Tuning a minibinder against a DUF4259 protein

The target was a DUF4259 domain-containing protein from Actinomycetota.

Target sequence: MGTWGVGVYDNDGAADWAGGVPSGGLKAIERAIDAVLATEYIDSYDAECALVAADVVARLVSGHGEDSPYCEDIVAWVSTQPGLPSAELVAKGAHAVQRIGGEESELAELRSENASHVSAWRATLADVAERLSA

Starting minibinder sequence: SEKTKEELAEEAKEKLKSKIKELLASDFSSKNETLSKYYIEEMKELYEILEELDEPKSPEEVEKLIDKAANKIDFVTVILNVAKRQNQ

Backbone model:
């Protein structure tokens, strides 16, 4: 089972990676974001993981996010975190979201294969960016 | 609506140009070198898109520029808000 929707958590890669966030913490989050930023062409798995990471940063900034059975442990973990993430981590997360939505992204190519779904997917990315800017 | 694709593209183009001009006029201040570099690079790219929109374009070309610009606008909005928060 690969992908069942356009949300951040609506694919196997994201759902699997999300389970490791509470144990990996901010270091795992930053590594996933940095993996996207370190490459010219972003494969879909790196993009899926980095979108979860950016969503977690966005939840730390904004205090909210989309509902999913795959983010319950993330929501709990976020509630225990002191303070806001660093300005640099927020900016890098936003940069990764921009890159994932851009022209050098396997995930963007896959989502664009269905014109009726690509707009909803771009709205998902826009929501993460909006919450990062909160 | 029965507006032509060309009429819809022209409306979207003018809205995008207006939004880019608004961002180009925004105030930015940050001692964070990373935020400053992101801001400068993104403003330059948005200005280039603004210039590109002044050339004749098909509705499909306009749509691609809108998608590209929307990504950049979302990113630079984060940069502006993060910098604003740091200044408080």
């Amino acid at each position: 089972m690969g992908t069942w929707g356009v949300g951040v958590y609506d694919n196997d890669g994201a759902a699997d990676w999300a389970g490791g966030v509470p144990s990996g913490g901010l270091k795992a989050i930053e590594r996933a974001i940095d993996a996207v930023l370190a490459t010219e062409y972003i494969d879909s798995y790196d993009a899926e993981c980095a979108l979860v990471a950016a969503d977690v940063v966005a939840r730390l900034v904004s205090g909210h996010g989309e509902d999913s059975p795959y983010c319950e442990d993330i929501v709990a973990w976020v509630s225990t975190q002191p303070g806001l993430p660093s300005a640099e981590l927020v900016a890098k997360g936003a940069h990764a979201v921009q890159r994932i939505g851009g022209e050098e992204s396997e995930l963007a190519e896959l989502r664009s294969e269905n014109a009726s779904h690509v707009s909803a997917w771009r709205a998902t990315l826009a929501d993460v960016a909006e919450r990062l800017s909160a | 609506s029965e507006k032509t694709k060309e009429e819809l593209a022209e409306e979207a183009k003018e809205k995008l140009k207006s939004k880019i001009k608004e961002l180009l006029a925004s105030d930015f201040s940050s001692k964070n070198e990373t935020l400053s570099k992101y801001y400068i690079e993104e403003m330059k790219e948005l200005y280039e898109i603004l210039e590109e929109l002044d050339e004749p374009k098909s509705p499909e070309e306009v749509e691609k520029l809108i998608d590209k610009a929307a990504n950049k606008i979302d990113f630079v909005t984060v940069i502006l808000n993060v910098a604003k928060r740091q200044n408080q």

Every effect below came from comparing predicted complexes, so structures and outcomes alike were computed, not measured.

Trial 1 made Y38A in the binder's second helix, and predicted affinity fell sharply. The tyrosine had rested against target A91 and H95 and hydrogen bonded to the histidine. Alanine kept no steady contact, and binder I79 also lost its hold on target A91. A methyl group was probably too short to span the gap.

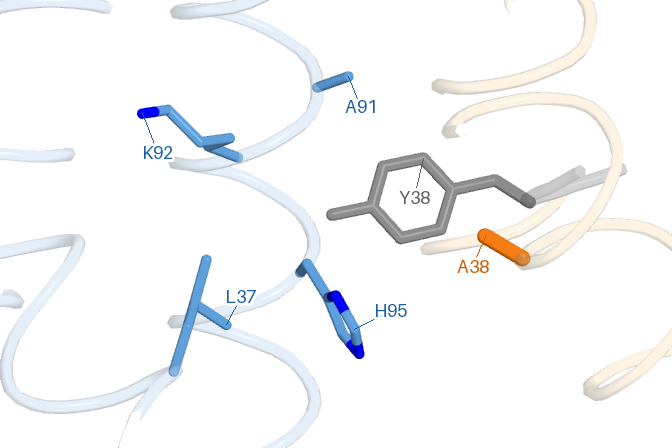
Y38A near target A91, K92 and H95, with the old side chain in gray, the new one in orange and target residues in blue. Only one of the repeated predictions is pictured each time, with dashes for its possible hydrogen bonds; a bond that most other predictions lack is treated as absent in the text.

With T34F/E42R/D74S/F75S in trial 2, predicted binding weakened greatly, and the binder could not be placed reliably. Three of the replaced residues had only grazed the target, but F75, in the third helix, had lain across target A94, H95 and Q98. Trading that ring for a small polar serine was a plausible cause, though the four mutations could not be separated.

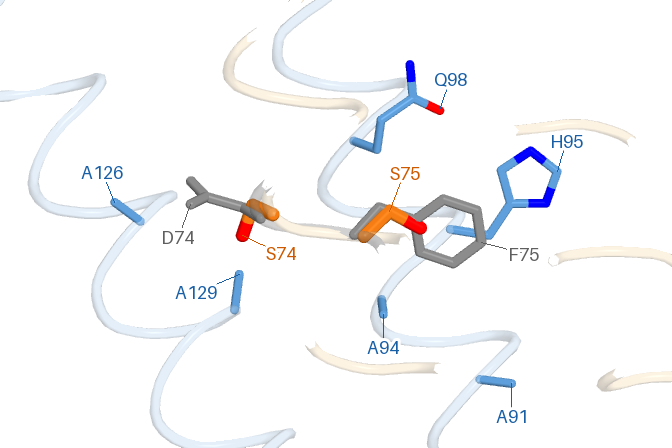
F75S and D74S beside target A94, H95, Q98, A126 and A129.

Versus the best design so far, trial 3's N71E/D74H/F75M/V78T was predicted to be a much weaker binder, with no dependable pose. Binder N71 had hydrogen bonded to the backbone of target Q98 and G101, while V78 had nestled among target A94, A129, L132 and S133. Glutamate lacks asparagine's hydrogen bond donor, threonine adds polarity, and methionine has no ring. Any of these changes might have contributed.

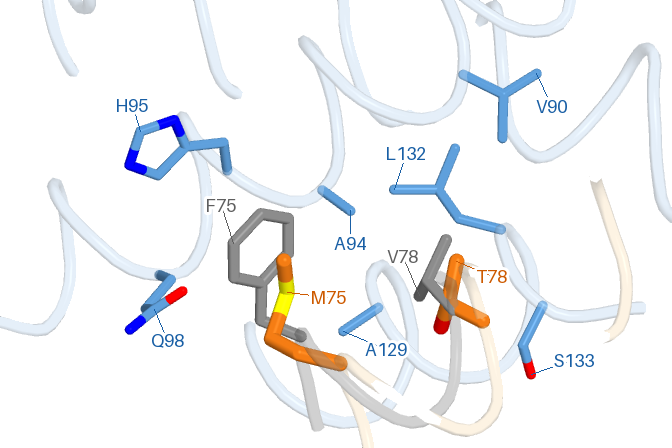
V78T and F75M with target A94, H95, Q98, A129, L132 and S133.

In trial 4, the computed affinity of D67E/F75H/V82A/R85A trailed far behind that of the best design so far, and its placement was uncertain. Besides making the ring at 75 more polar, it shortened V82, which had touched target A87 and V90, and removed the arginine that bonded to the backbone of target A134. Several supports along the third helix may have gone at once.

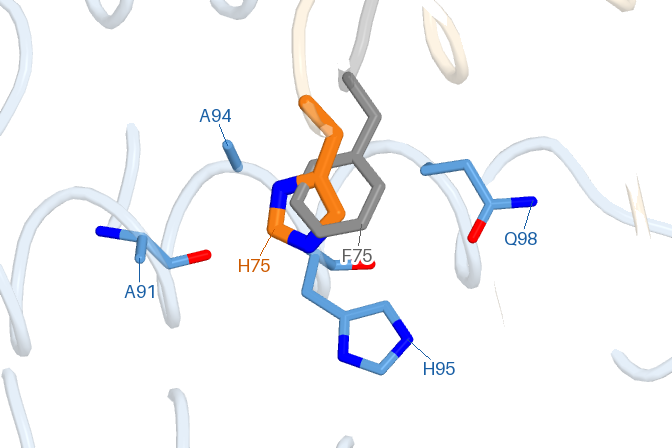
F75H beside target A91, A94, H95 and Q98.

As a lone mutation in trial 5, V78Y gave a far weaker predicted binder. Tyrosine kept the valine's contacts with target A94 and S133 but lost A129 and L132. Binder T34, L35 and K68 found new contacts, while Y38 and N81 lost their hydrogen bonds and I79 left target A91. The ring was probably too bulky for this spot and shifted the whole binder.

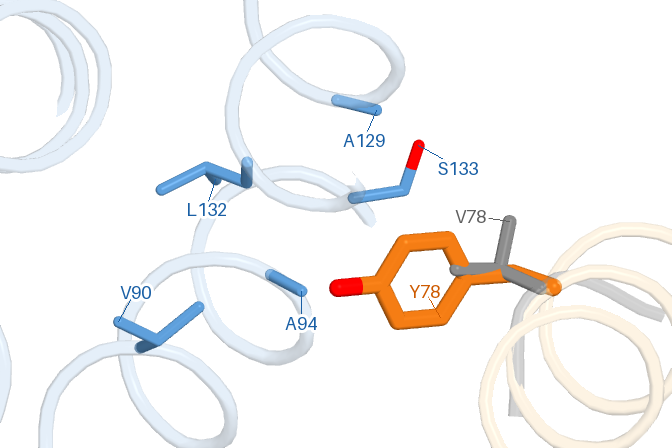
V78Y near target A94, A129, L132 and S133, with the old binder laid onto the new pose.

For D67G/D74N/F75G/V78I in trial 6, modelled affinity was severely compromised, and no trustworthy complex emerged. Glycine at 75 left no side chain to cover target A94, H95 and Q98, and two new glycines could also have loosened the third helix. Whether isoleucine alone would fit at 78 remained open.

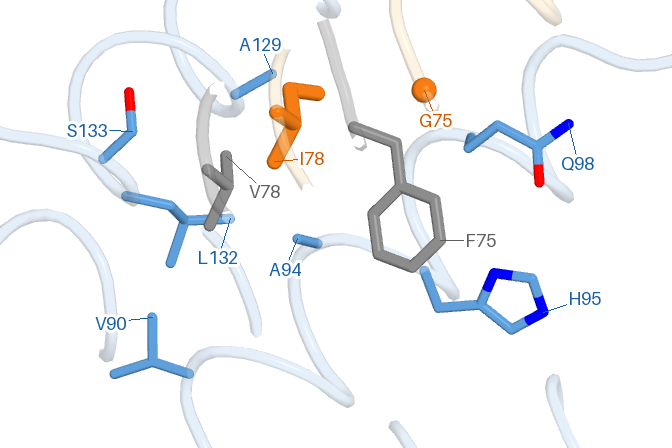
V78I and F75G with target A94, H95, Q98, A129, L132 and S133.

With Y38W in trial 7, predicted binding held about steady. Tryptophan gave up the hydrogen bond to target H95 but leaned on A91, K92 and H95. Elsewhere, gains such as a salt bridge from binder K68 to target E103 came with losses such as binder R85's backbone bond. Position 38 seemed to have room for a larger ring, but the mutation was not kept.

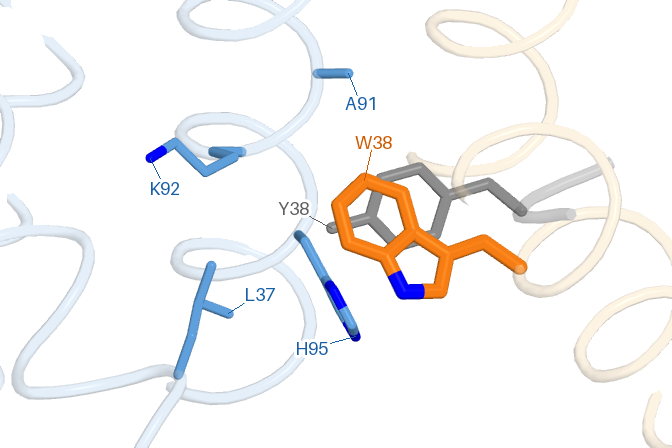
Y38W beside target A91, K92 and H95.

Compared with the best design so far, L35F/E42Q/D67N/F75M in trial 8 was expected to bind far more weakly, and its position on the target was unresolved. Of the four original residues, only F75 had made substantial contact. This suggested that flexible methionine was a poor substitute for a flat ring, although crowding from the larger residue at 35 was also possible.

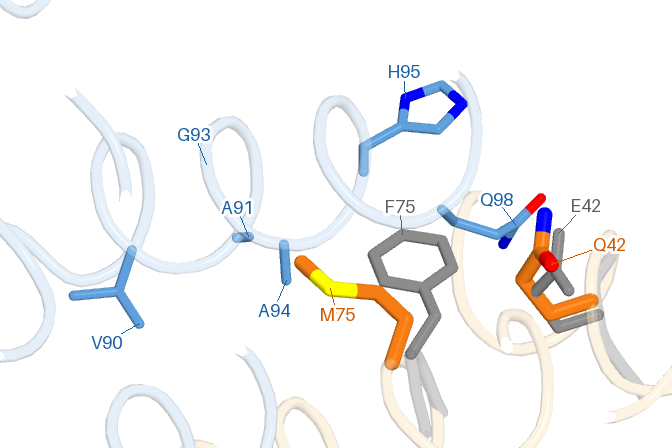
F75M and E42Q near target A94, H95 and Q98, with the variant laid onto the earlier design's pose.

The affinity predicted for N32S/D67L/N71H/F75S in trial 9 fell well short of the best design so far, a large loss that again left no reliable pose. Binder N71 and F75, a helical turn apart, had both touched target Q98. Replacing them together may have undone that patch.

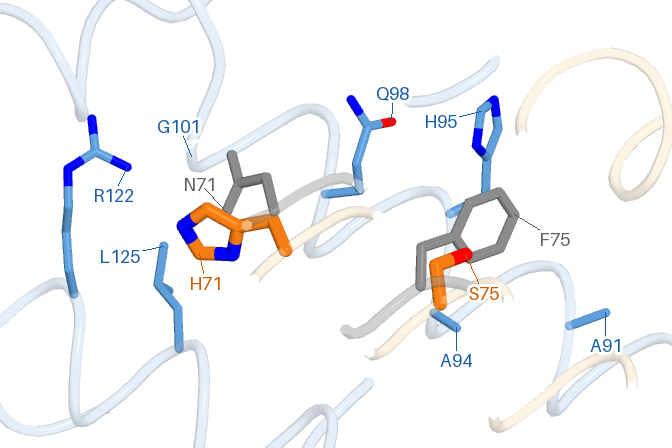
N71H and F75S with target A94, H95, Q98 and G101.

In trial 10, the E42R variant was a weaker predicted binder. The second-helix glutamate had only brushed target Q98, and arginine made no lasting contact. Reversing the charge might have mattered at longer range, but the contacts did not explain the loss.

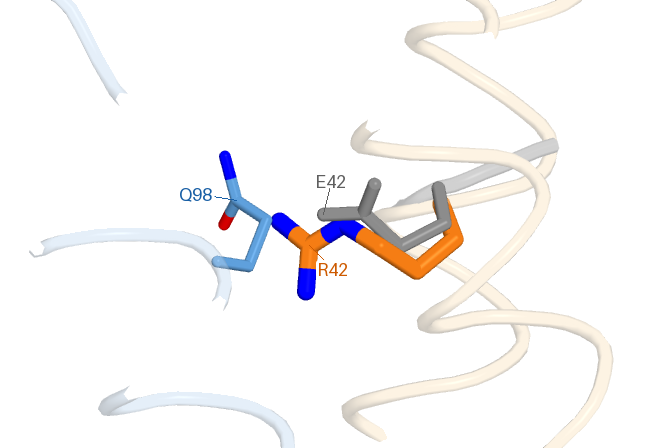
E42R near target Q98.

For R85Q in trial 11, computed affinity declined. Near the end of the third helix, arginine had hydrogen bonded to the backbone of A134, the target's last residue. Glutamine hardly reached it, and binder V78 lost contact with target A129. Arginine's length, and perhaps its charge, seemed to suit this end of the target.

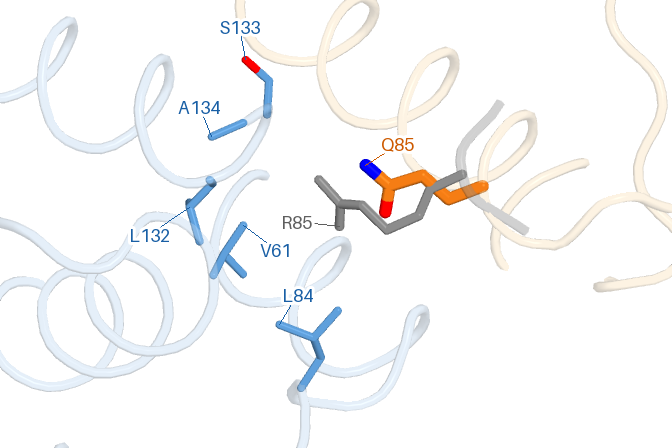
R85Q beside target L132, S133 and A134.

With K72H in trial 12, predicted binding improved. Both lysine and histidine at this third-helix position made only glancing contact with target Q98, so the contacts offered no clear reason. K72H was carried forward in the new best design so far.

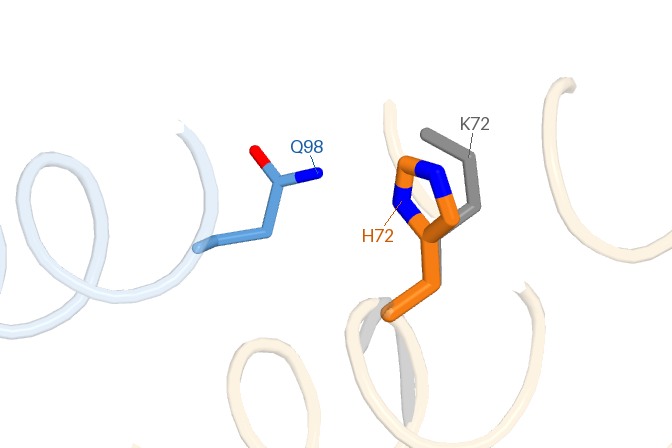
K72H near target Q98.

Against that design, trial 13's L35S/Y38M/F75T/V82E was predicted to bind much more weakly and found no convincing pose. It removed both rings that had touched target H95 and put a charge where valine had met the nonpolar target residues A87 and V90. The loss of so much hydrophobic packing was a likely cause.

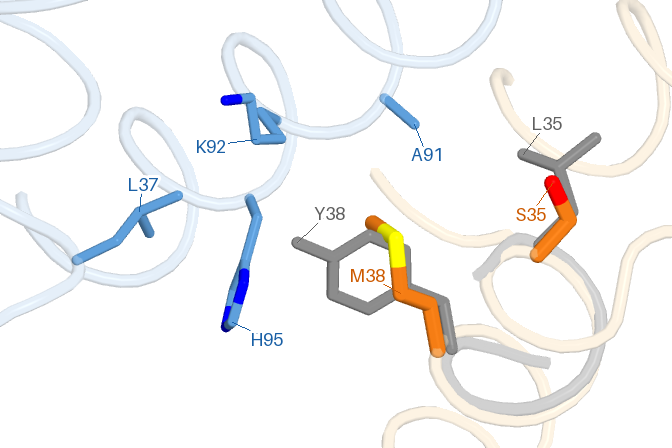
Y38M and L35S near target A91, K92 and H95, with the variant laid onto the earlier design's pose.

The modelled affinity of D67E in trial 14 roughly equalled that of the best design so far. Binder D67, in the third helix, had lacked a steady partner at the start but formed a salt bridge with target R122 in the K72H design. Glutamate preserved the bridge, suggesting that either acid could reach. The mutation was not adopted in this trial.

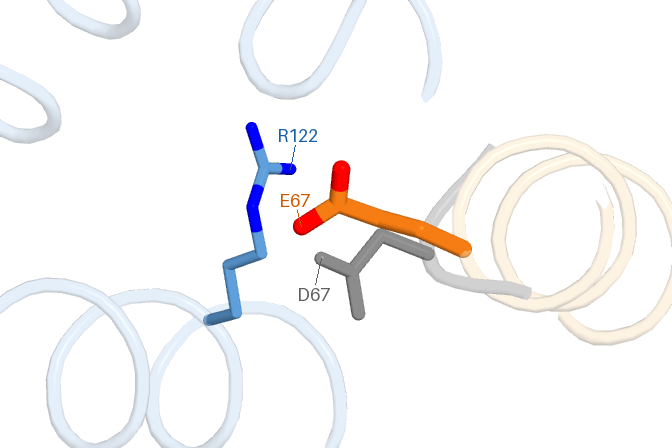
D67E beside target R122.

In trial 15, Y38R/D67W/H72Y/V82T made a far poorer predicted binder that could not be confidently positioned, even with F75 intact. It removed the ring against target A91 and H95 and the acid paired with target R122, replaced the new histidine, and brought a hydroxyl to the nonpolar contact at 82. No one change could be blamed.

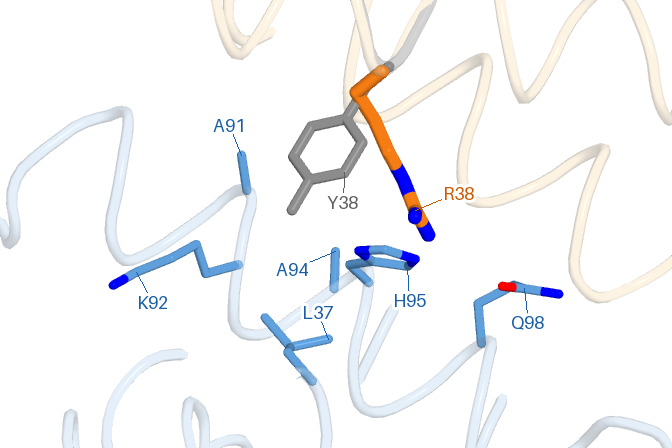
Y38R near target A91, K92 and H95, with the variant laid onto the earlier design's pose.

For Y38F in trial 16, predicted affinity was essentially unaltered, and the best design so far stayed as it was. Phenylalanine lay against target A91, K92 and H95 without the hydrogen bond, while binder I79 slipped off target A91. Together with the alanine and tryptophan results, this implied that the ring mattered more than the hydroxyl.

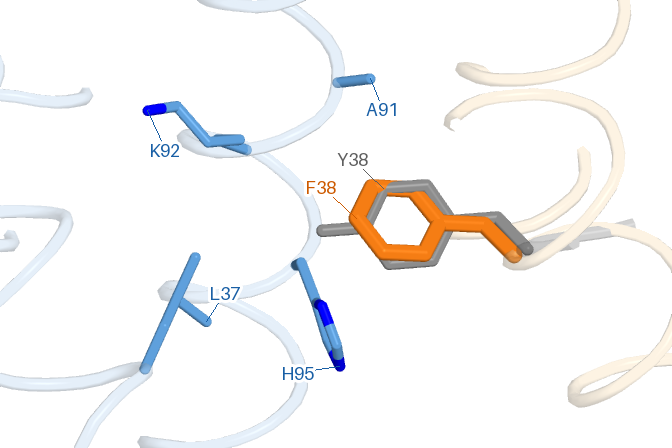
Y38F beside target A91, K92 and H95.

With S36I/Y38F/D67E/I79L in trial 17, predicted binding strengthened, and all four mutations were kept. Binder F38 covered target A91, K92 and H95, and E67 maintained the bridge to target R122. Leucine at 79 touched target A91 more lightly than isoleucine had, while binder L35 settled against it. Neither serine nor isoleucine at 36, in the second helix, held a target contact. Since Y38F and D67E had each been about neutral alone, the gain may have come from S36I, I79L or the combination.

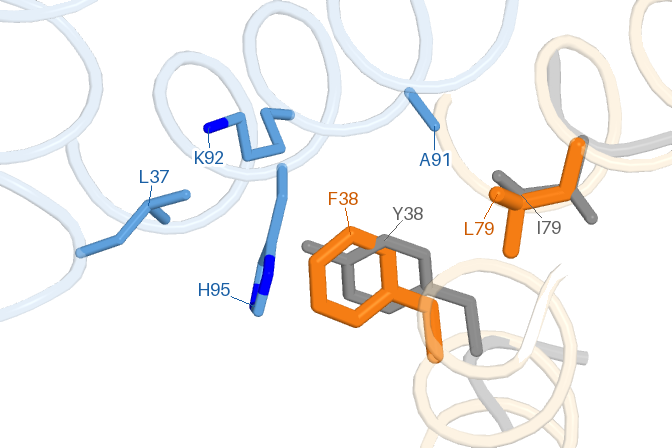
Y38F and I79L with target A91, K92 and H95.

The best design overall carried S36I/Y38F/D67E/K72H/I79L. Its interface was confidently modelled, and it was predicted to bind far better than the starting design.

Final sequence: SEKTKEELAEEAKEKLKSKIKELLASDFSSKNETLIKFYIEEMKELYEILEELDEPKSPEEVEKLIEKAANHIDFVTVLLNVAKRQNQ

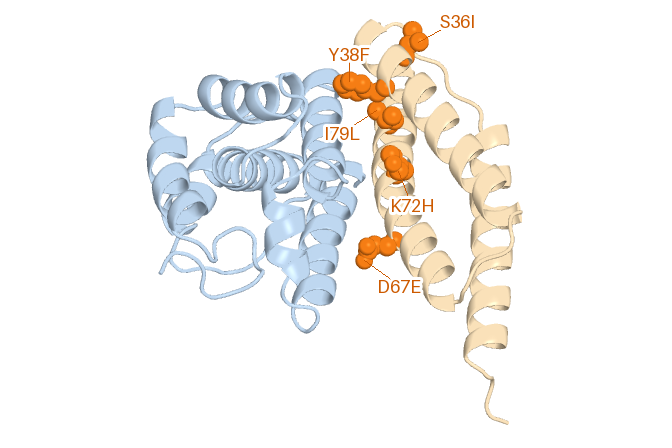
The final complex, with the target in pale blue, the binder in pale orange and side chains that differ from the start as orange spheres.

The predictions favored a binder that covers the target helix from A87 to Q98 with aromatic and compact nonpolar side chains. Binder position 38 did best with a ring against target A91 and H95, with tyrosine, phenylalanine and tryptophan about equal. Position 78 preferred small valine to tyrosine near target A94, L132 and S133. Phenylalanine at 75 and valine at 82 also looked worth keeping, though they were only ever replaced alongside other residues.

Around that core, the favored design used N71, N81 and R85 to hydrogen bond to the target backbone at Q98, S133 and A134, with only R85 tested alone. It also had an acid at 67 for target R122, lysine at 68 for target E103, and histidine at 72, which bonded to target Q98 in the final complex. The predictions argued against alanine at 38, a bulky ring at 78, arginine at 42, glutamine at 85, and combinations that strip away the central rings or make the core more polar.